Editing a minibinder against a bacterial ABC transporter domain-containing protein

The target is a bacterial ABC transporter domain-containing protein.

Target sequence: MSKTVIELQNIRRDFQVGEETVHALRGVSFSIAEGEFVTIMGTSGSGKSTLLNTLGCLDTPTSGEYLLDGISVRTMSKPQRAILRNRKIGFVFQSYNLLAKTTAVENVELPLMYNASISAAERRHRAIEALQAVGLGDRLEHKSNQMSGGQMQRVAIARALVNNPAVILADEATGNLDTRTSFEILVLFQKLHAEGRTIIFVTHNPEIAQYSSRNIRLRDGHVTEDTVNQKILSAATALAALPKSDD

Starting binder sequence: MREFVNFLARHPDDAETAFRYFYEMGWADPDIRKSAREFRREMLRLIKENVKDGKTARALERALERFIEELLR

Modelled complex:
């Protein structure tokens, strides 16, 4: 049946700030199966950012266990975590992090450059396929500074897909986009979900939760809600219902 | 790694952003000062070994220093 991609067991994260200890995560436990589209929500101070960094293998928990695609992260060295991060996690950032004067295809090739066993021709082929999957097959040679915010985010999503990750981890991926463009990007995430991709969308915006299959809420370093979404709204329907921008 | 630095040599105007991306994906760590020092050292080594044009090498080094300054701010 569905395999577990993410498993957190009693994850704690403490920071020393001066003489105080800040308990950012206070025993977080949950698992995410392959093919889920999960929204993780929380306000400032909820532990949301700390949890994102733990999931992304950018931080090591103070205690507890994290299995990523069945692999325990807790005991890994920095080089091992970097390899795991590159191979298993596709990141989508709020501010894109694209090279502005570099073509779409070249931007998407970047994660593949960590793998010396892949030829330049193979890198380009995989990058083109990823761009086609996000609807940018006709924009391969366009530079990022020639693209709209929505097109730039599609390039960033293609870059996240190119290593065929176990999970796509999106950090406020619609936060810099206007309403119409935000729904266009949500349509793409729902398409990827329908195709079997595992997606974690971290946000403070509760509207996003209506479009995912499962909702996890953080407060004060604890999970306070973990529910299956019984009625997943269609982003495509919501987009079609929006007023035309030129009216 | 060598492929990344050769890529940067072809795109020096994007180097600071590329260093940020590469750092975030491969080097980021809670001990930011230590990871920044390690990243800086390794990138300087790769630039020296792989970028023949002195003007390009200096441009990449300046972009790296700007990124490190921003990171440690």
């Amino acid at each position: 049946m569905s395999k577990t991609v993410i498993e957190l067991q009693n994850i704690r994260r403490d920071f020393q700030v001066g003489e105080e200890t800040v308990h950012a995560l206070r025993g977080v436990s949950f698992s995410i199966a392959e093919g889920e589209f999960v929204t993780i929500m929380g306000t400032s101070g909820s532990g949301k950012s700390t949890l994102l960094n733990t999931l992304g293998c950018l931080d090591t928990p103070t205690s507890g266990e994290y299995l990523l695609d069945g692999i325990s992260v807790r005991t890994m060295s920095k080089p091992q975590r970097a390899i795991l991060r590159n191979r298993k996690i596709g990141f989508v950032f709020q501010s894109y992090n694209l090279l502005a004067k570099t073509t779409a295809v070249e931007n998407v090739e970047l994660p593949l450059m960590y793998n010396a066993s892949i030829s330049a021709a193979e890198r380009r082929h995989r990058a083109i396929e990823a761009l086609q999957a996000v609807g940018l097959g006709d924009r391969l040679e366009h530079k990022s500074n020639q693209m709209s915010g929505g097109q730039m985010q599609r390039v960033a999503i293609a870059r996240a897909l190119v290593n065929n990750p176990a999970v796509i981890l999106a950090d406020e991926a619609t936060g810099n986009l206007d309403t119409r463009t935000s729904f266009e990007i949500l349509v793409l995430f729902q398409k990827l979900h329908a195709e079997g991709r595992t997606i974690i969308f971290v946000t403070h915006n509760p509207e996003i939760a209506q479009y995912s299959s499962r909702n996890i809420r953080l407060r004060d370093g604890h999970v306070t809600e973990d529910t299956v979404n019984q009625k997943i709204l269609s982003a495509a329907t919501a987009l079609a219902a929006l007023p035309k921008s030129d009216d | 790694m060598r492929e990344f630095v050769n890529f940067l040599a072809r795109h020096p105007d994007d180097a600071e952003t590329a260093f940020r991306y590469f750092y975030e994906m491969g080097w980021a760590d809670p001990d930011i000062r230590k990871s920044a020092r390690e990243f800086r050292r390794e990138m300087l080594r790769l630039i020296k070994e792989n970028v023949k044009d002195g003007k390009t090498a200096r441009a990449l080094e300046r972009a790296l220093e700007r990124f490190i300054e921003e990171l440690l701010r």

All structures and binding outcomes here come from computation, not experiment.

The first design puts isoleucine in place of Met1 and methionine in place of Asp14 in the starting binder, our initial reference. Met1 only grazes target Met113, while Asp14, in a loop, hydrogen-bonds to the target backbone at Ala100, Lys101 and Thr102. This binder is predicted to engage the target far less tightly than the reference does. No reliable complex emerges. Methionine cannot replace a carboxylate's hydrogen bonds, although either edit could be responsible.

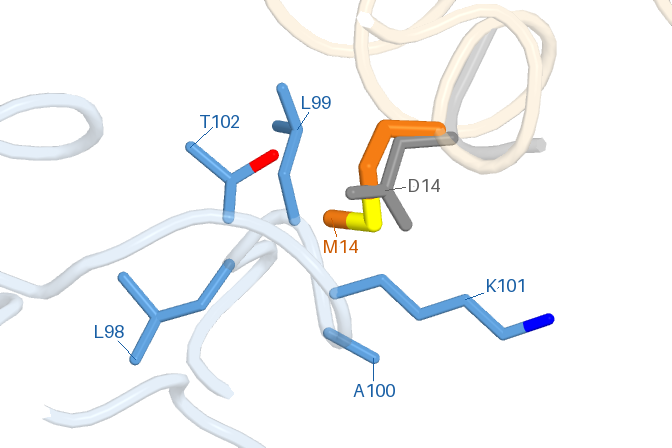
Methionine (orange) in place of Asp14 (gray), overlaid on the earlier pose, with target Leu98 through Thr102 (blue). Each close-up shows one of several predicted models, with close polar atoms joined by dashes; the text follows the consensus of the predictions, so the two can differ.

The next design has asparagine in place of Gly26, a second-helix residue that lightly brushes target Ala82, Arg85 and Tyr114. The predicted effect on binding is an improvement. Asn26 rests against Tyr114, perhaps filling space that glycine leaves empty, and binder Trp27 and Ser35 gain contacts with target Lys78. This design becomes the reference.

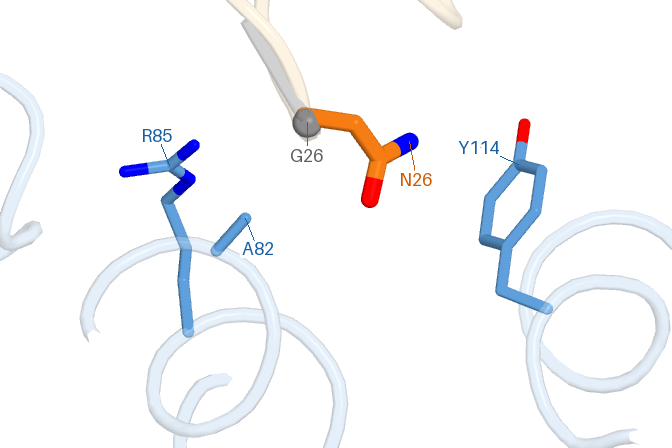
Asparagine in place of Gly26, with target Ala82, Arg85 and Tyr114.

Valine in place of Thr17 alters a second-helix residue that lies against target Leu99. Predicted binding is diminished. Val17 only skims target Leu98 and Leu99, and binder Ser35 loses its hydrogen bond to target Lys78. The looser fit may explain the decline.

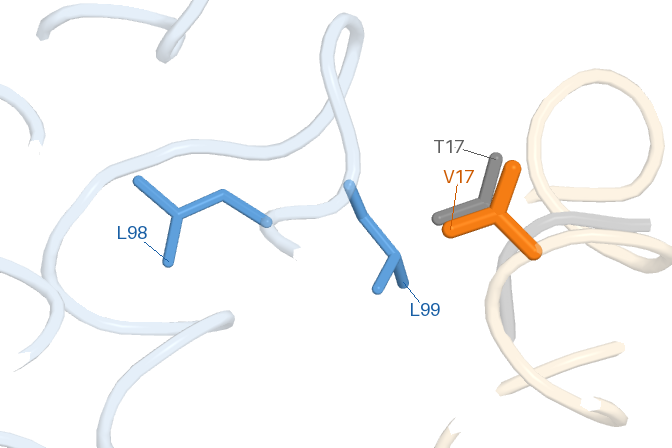
Valine in place of Thr17, with target Leu98 and Leu99.

Further along that helix comes glutamine in place of Met25, whose side chain meets target Phe91 and Phe93 and whose backbone hydrogen-bonds to target Arg85. This binder is expected to engage about as tightly as the reference, which stays unchanged. Gln25 loses Phe93 but keeps the other two contacts, apparently enough here.

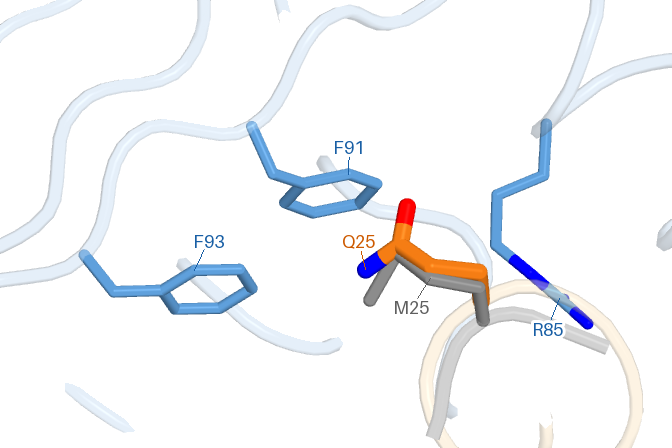
Glutamine in place of Met25, with target Arg85, Phe91 and Phe93.

Another design combines glycine in place of Ala18 with phenylalanine in place of Tyr21, both in the second helix. Ala18 touches target Leu99, and Tyr21 touches target Leu110 and Arg159. The computed effect is roughly neutral, and neither edit is kept. Phe21 retains both partners, suggesting that the ring supplies those contacts, while Gly18 scarcely reaches Leu99.

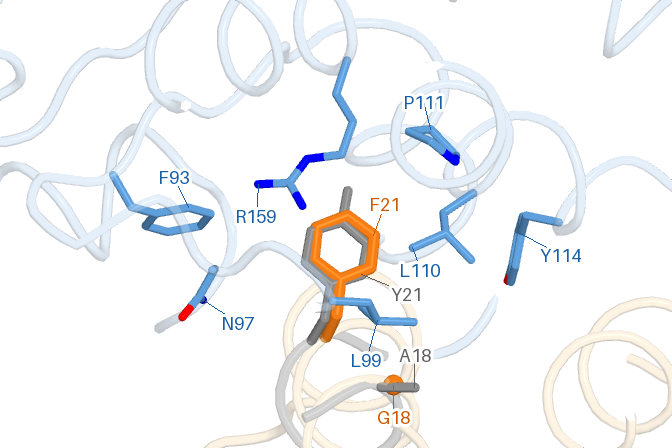
Phenylalanine in place of Tyr21 and glycine in place of Ala18, with target Leu99, Leu110 and Arg159.

Glutamate in place of Met25 revisits the residue beside target Phe91 and Phe93. Modelled binding is essentially preserved, and the reference stands. Glu25 leaves both rings but keeps its backbone bond to target Arg85, while binder Tyr21 exchanges target Leu110 and Arg159 for Asn97 and Leu98. That backbone bond needs no particular side chain, which may explain why both glutamine and glutamate are tolerated.

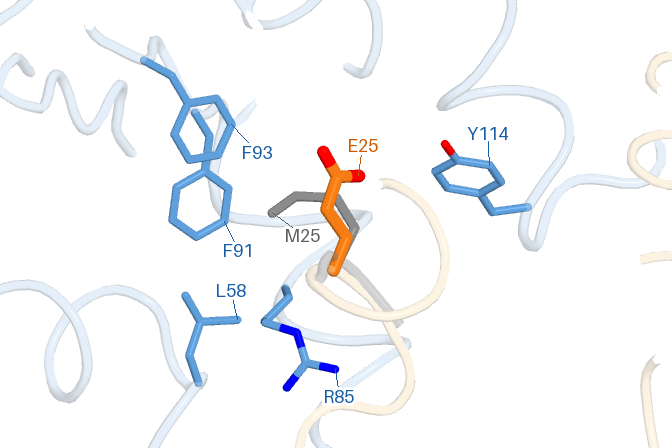
Glutamate in place of Met25, with target Arg85, Phe91 and Phe93.

In the first helix, histidine in place of Phe4 accompanies tyrosine in place of Phe7. Phe4 has no consistent partner, whereas Phe7 nestles among target Leu99, Glu106, Leu110 and Met113. The binder bearing both edits is predicted to engage far less tightly than the reference. It cannot be placed on the target with confidence. A hydroxyl may suit the largely nonpolar surroundings of Phe7 poorly, but the two edits are not tested separately.

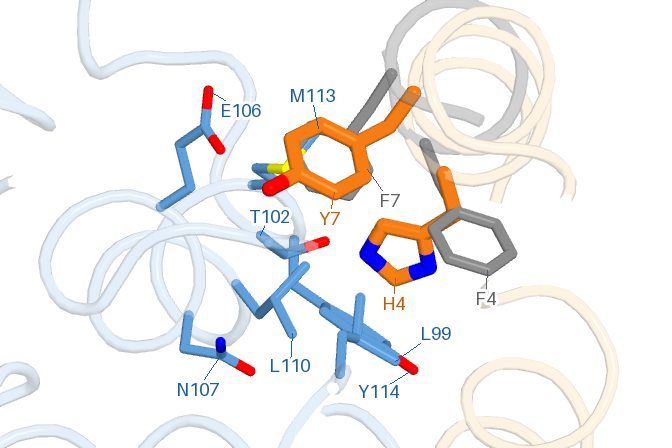
Tyrosine in place of Phe7 and histidine in place of Phe4, with target Leu99, Glu106, Leu110 and Met113.

Next is isoleucine in place of Asn26, the neighbor of target Tyr114. The predicted effect is about neutral, so asparagine stays. Ile26 keeps Tyr114 and adds a contact with target Asn86 and a backbone bond to target Arg85, although binder Ser35 releases target Lys78. Occupying this space seems to matter more than polarity.

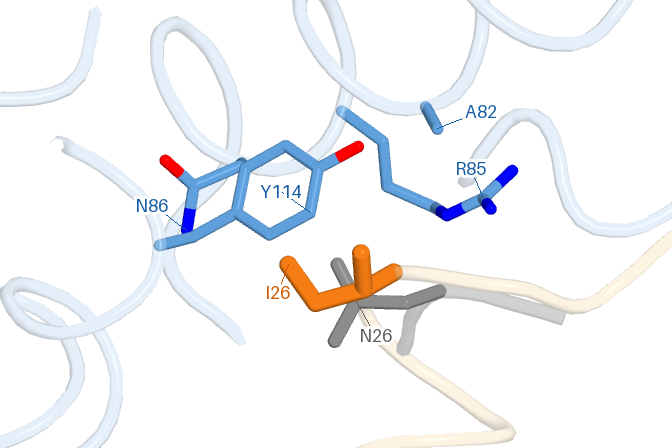
Isoleucine in place of Asn26, with target Arg85, Asn86 and Tyr114.

Serine in place of Asp29 changes a loop residue that forms a salt bridge with target Arg81. Computed binding is diminished. Ser29 finds no lasting partner, and binder Ser35 loses its bond to target Lys78. A short, uncharged side chain probably cannot hold the arginine as aspartate does.

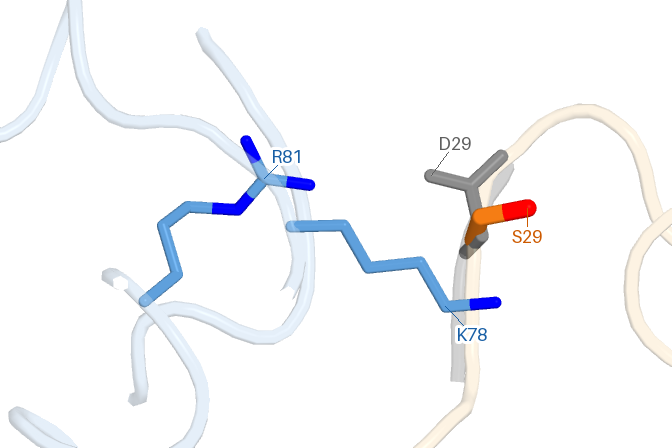
Serine in place of Asp29, with target Lys78 and Arg81.

The following design has valine in place of Phe7 and phenylalanine in place of Trp27. Phe7 touches target Leu99, Glu106, Leu110 and Met113; Trp27, in the second helix, lies against target Lys78 and hydrogen-bonds to it through the backbone. The predicted effect is a reduction in binding. Val7 retains only Met113, and Phe27 hardly meets Lys78. Both replacements are smaller, so lost packing at either site could contribute.

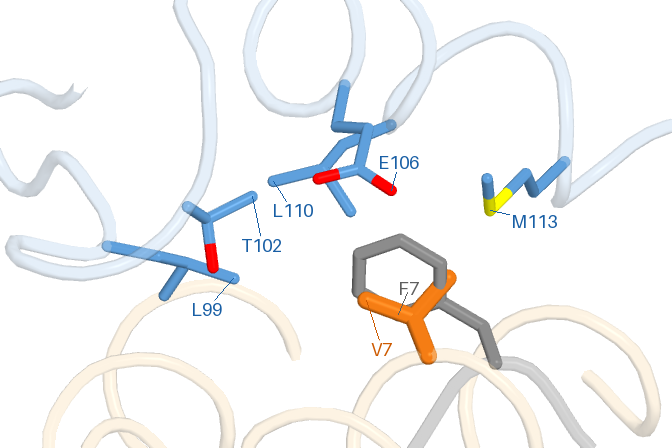
Valine in place of Phe7, with target Leu99, Glu106, Leu110 and Met113.

Phenylalanine in place of Asp14 returns to the residue that hydrogen-bonds to the target loop from Ala100 to Thr102. Predicted binding is greatly diminished, with no dependable bound arrangement. This single edit isolates position 14. Its carboxylate probably anchors the binder to the loop's backbone NH groups, which neither phenylalanine nor methionine can do.

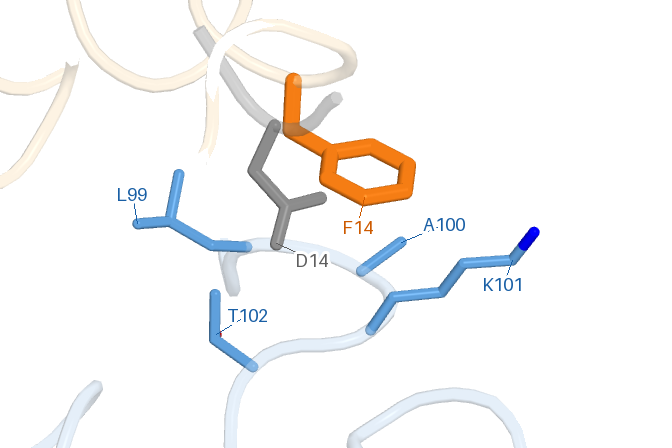
Phenylalanine in place of Asp14, with target Leu99 through Thr102.

Valine in place of Thr17 now comes with isoleucine in place of Glu24, also in the second helix. Thr17 touches target Leu99, and Glu24 hydrogen-bonds to target Asn97. This binder is predicted to engage more tightly than the reference does. Val17 settles against Asn97, while Ile24 meets target Phe93 and makes a backbone bond to target Arg85. Binder Tyr21 also gains Phe93 as Met25 loses it. Since valine alone is unfavorable, the gain likely depends on nonpolar packing by Ile24, alone or in cooperation with Val17. Both edits enter the reference.

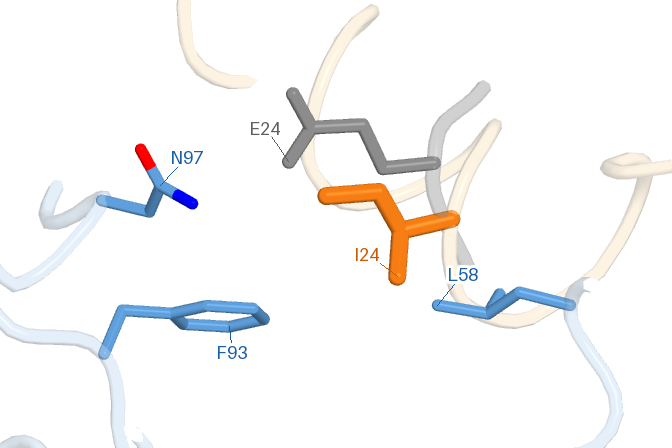
Isoleucine in place of Glu24, with target Leu58, Phe93 and Asn97.

Isoleucine in place of Phe4 alters a first-helix residue that now grazes target Met113. Judged against the new reference, the computed effect is a reduction in binding. Ile4 makes fuller contact with Met113 and binder Ile24 gains target Leu58, while binder Tyr21 loses target Pro111. These contacts do not clearly explain the result.

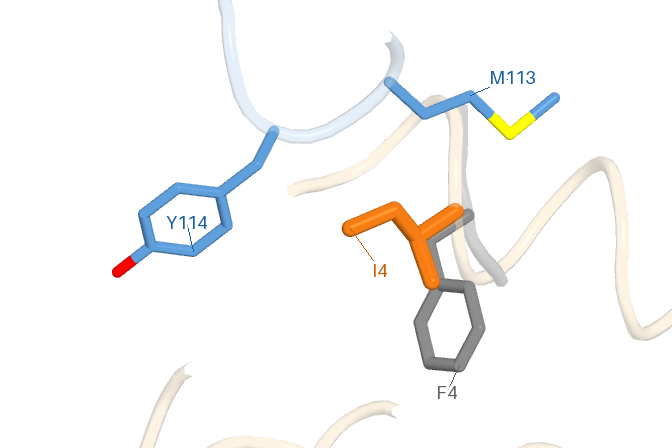
Isoleucine in place of Phe4, with target Met113 and Tyr114.

Phenylalanine in place of Tyr21 is then tried alone, with the tyrosine now sitting among target Phe93, Leu110, Pro111 and Arg159. Predicted binding is enhanced. Phe21 keeps these partners and adds target Tyr114, which binder Met25 also reaches. Removing the hydroxyl plausibly lets the ring settle into this mostly hydrophobic patch. The earlier neutral result with this edit involves Gly18 and different neighbors at positions 17 and 24, so context appears to matter. This design becomes the reference.

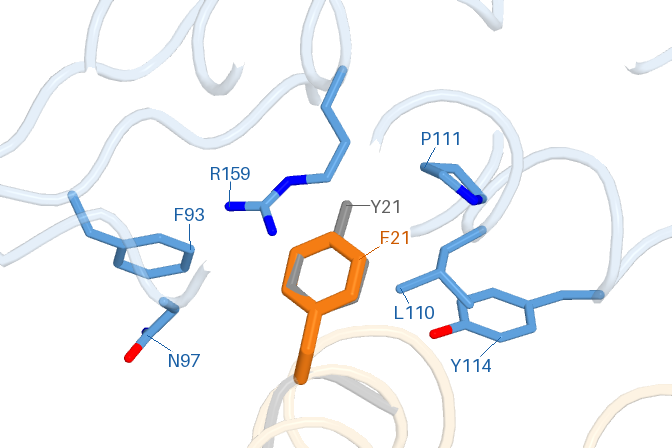
Phenylalanine in place of Tyr21, with target Phe93, Leu110, Pro111, Tyr114 and Arg159.

Another single edit puts phenylalanine in place of Trp27, which leans on target Lys78. This binder is expected to engage less tightly than the reference. Phe27 forms a backbone bond to Lys78 but gives up the packing, and binder Met25 and Ser35 lose target Tyr114 and Lys78, respectively. Tryptophan's broader ring probably covers the lysine's long side chain better.

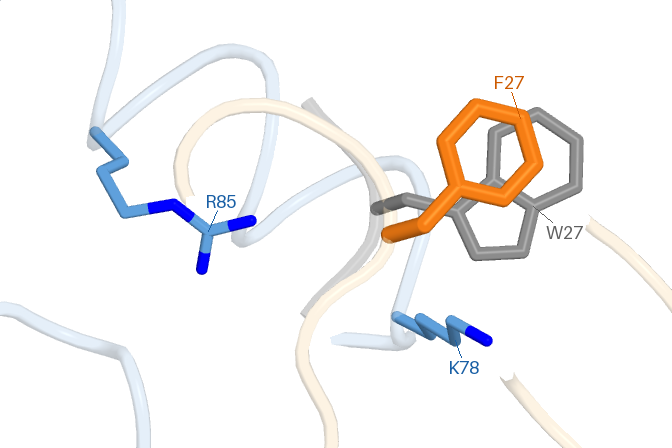
Phenylalanine in place of Trp27, with target Lys78 and Arg85.

A related design pairs lysine in place of Arg2 with phenylalanine in place of Trp27. Arg2, in the first helix, has no regular target contact, while Trp27 rests on target Lys78. The modelled effect is a reduction in binding. Lys2 likewise finds no partner, and Phe27 only brushes target Lys78 and Arg85. The preceding design suggests that losing tryptophan is explanation enough.

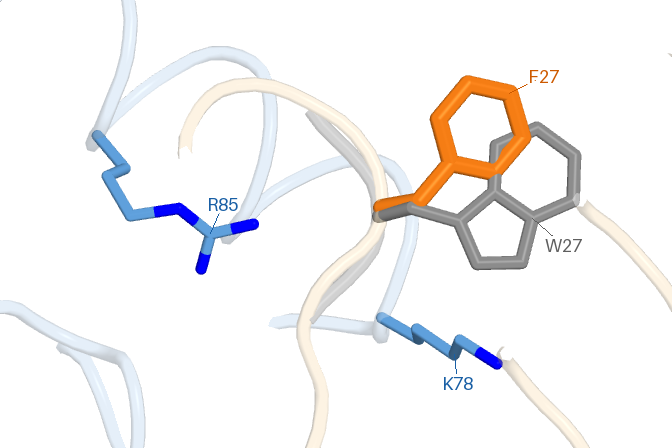
Phenylalanine in place of Trp27 in the paired design, with target Lys78 and Arg85.

Glycine in place of Ala18, on its own, changes a residue that touches target Leu99. Predicted binding is about preserved, and the reference keeps alanine. Gly18 makes only glancing contact with Leu99, so the methyl group seems to contribute little.

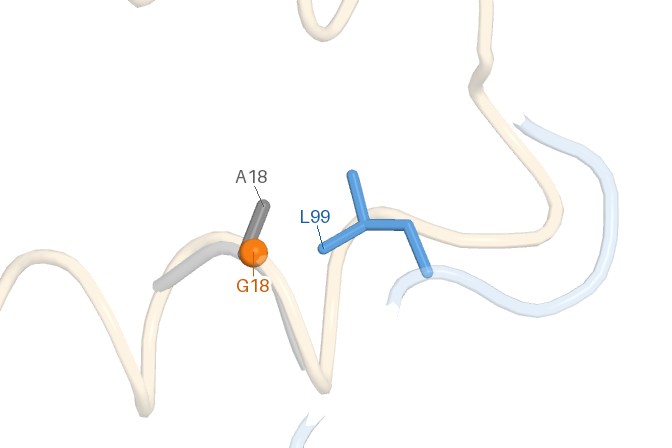
Glycine in place of Ala18, with target Leu99.

The best design overall carries valine in place of Thr17, phenylalanine in place of Tyr21, isoleucine in place of Glu24 and asparagine in place of Gly26. It is predicted to bind far better than the starting binder, with a confidently modelled interface.

Final binder sequence: MREFVNFLARHPDDAEVAFRFFYIMNWADPDIRKSAREFRREMLRLIKENVKDGKTARALERALERFIEELLR

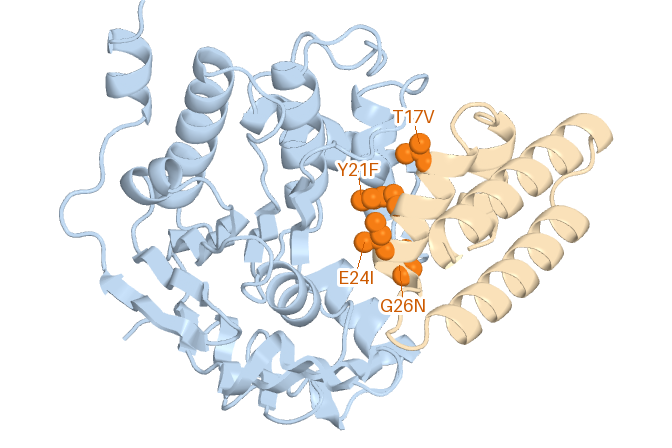
The whole final complex, with the target pale blue, the binder pale orange and the side chains that differ from the start as orange spheres.

Against this target, the predictions favor two acidic anchors on the binder: Asp14 for the target loop from Ala100 to Thr102, and Asp29 for target Arg81. They also favor a hydrophobic face, with binder Phe7 against target Leu99, Leu110 and Met113, Phe21 among target Phe93, Leu110, Pro111 and Tyr114, and Ile24, accompanied by Val17, against target Phe93. Binder Trp27 supplies a broad ring for target Lys78, and position 26 benefits from a side chain that reaches target Tyr114, whether asparagine or isoleucine. Binder positions 18 and 25 tolerate the replacements tried.

The predictions disfavor nonpolar residues at binder position 14, serine at 29, a smaller ring at 27, isoleucine at 4, and Val17 without Ile24. They also argue for leaving Phe7 alone, although that evidence comes only from paired edits.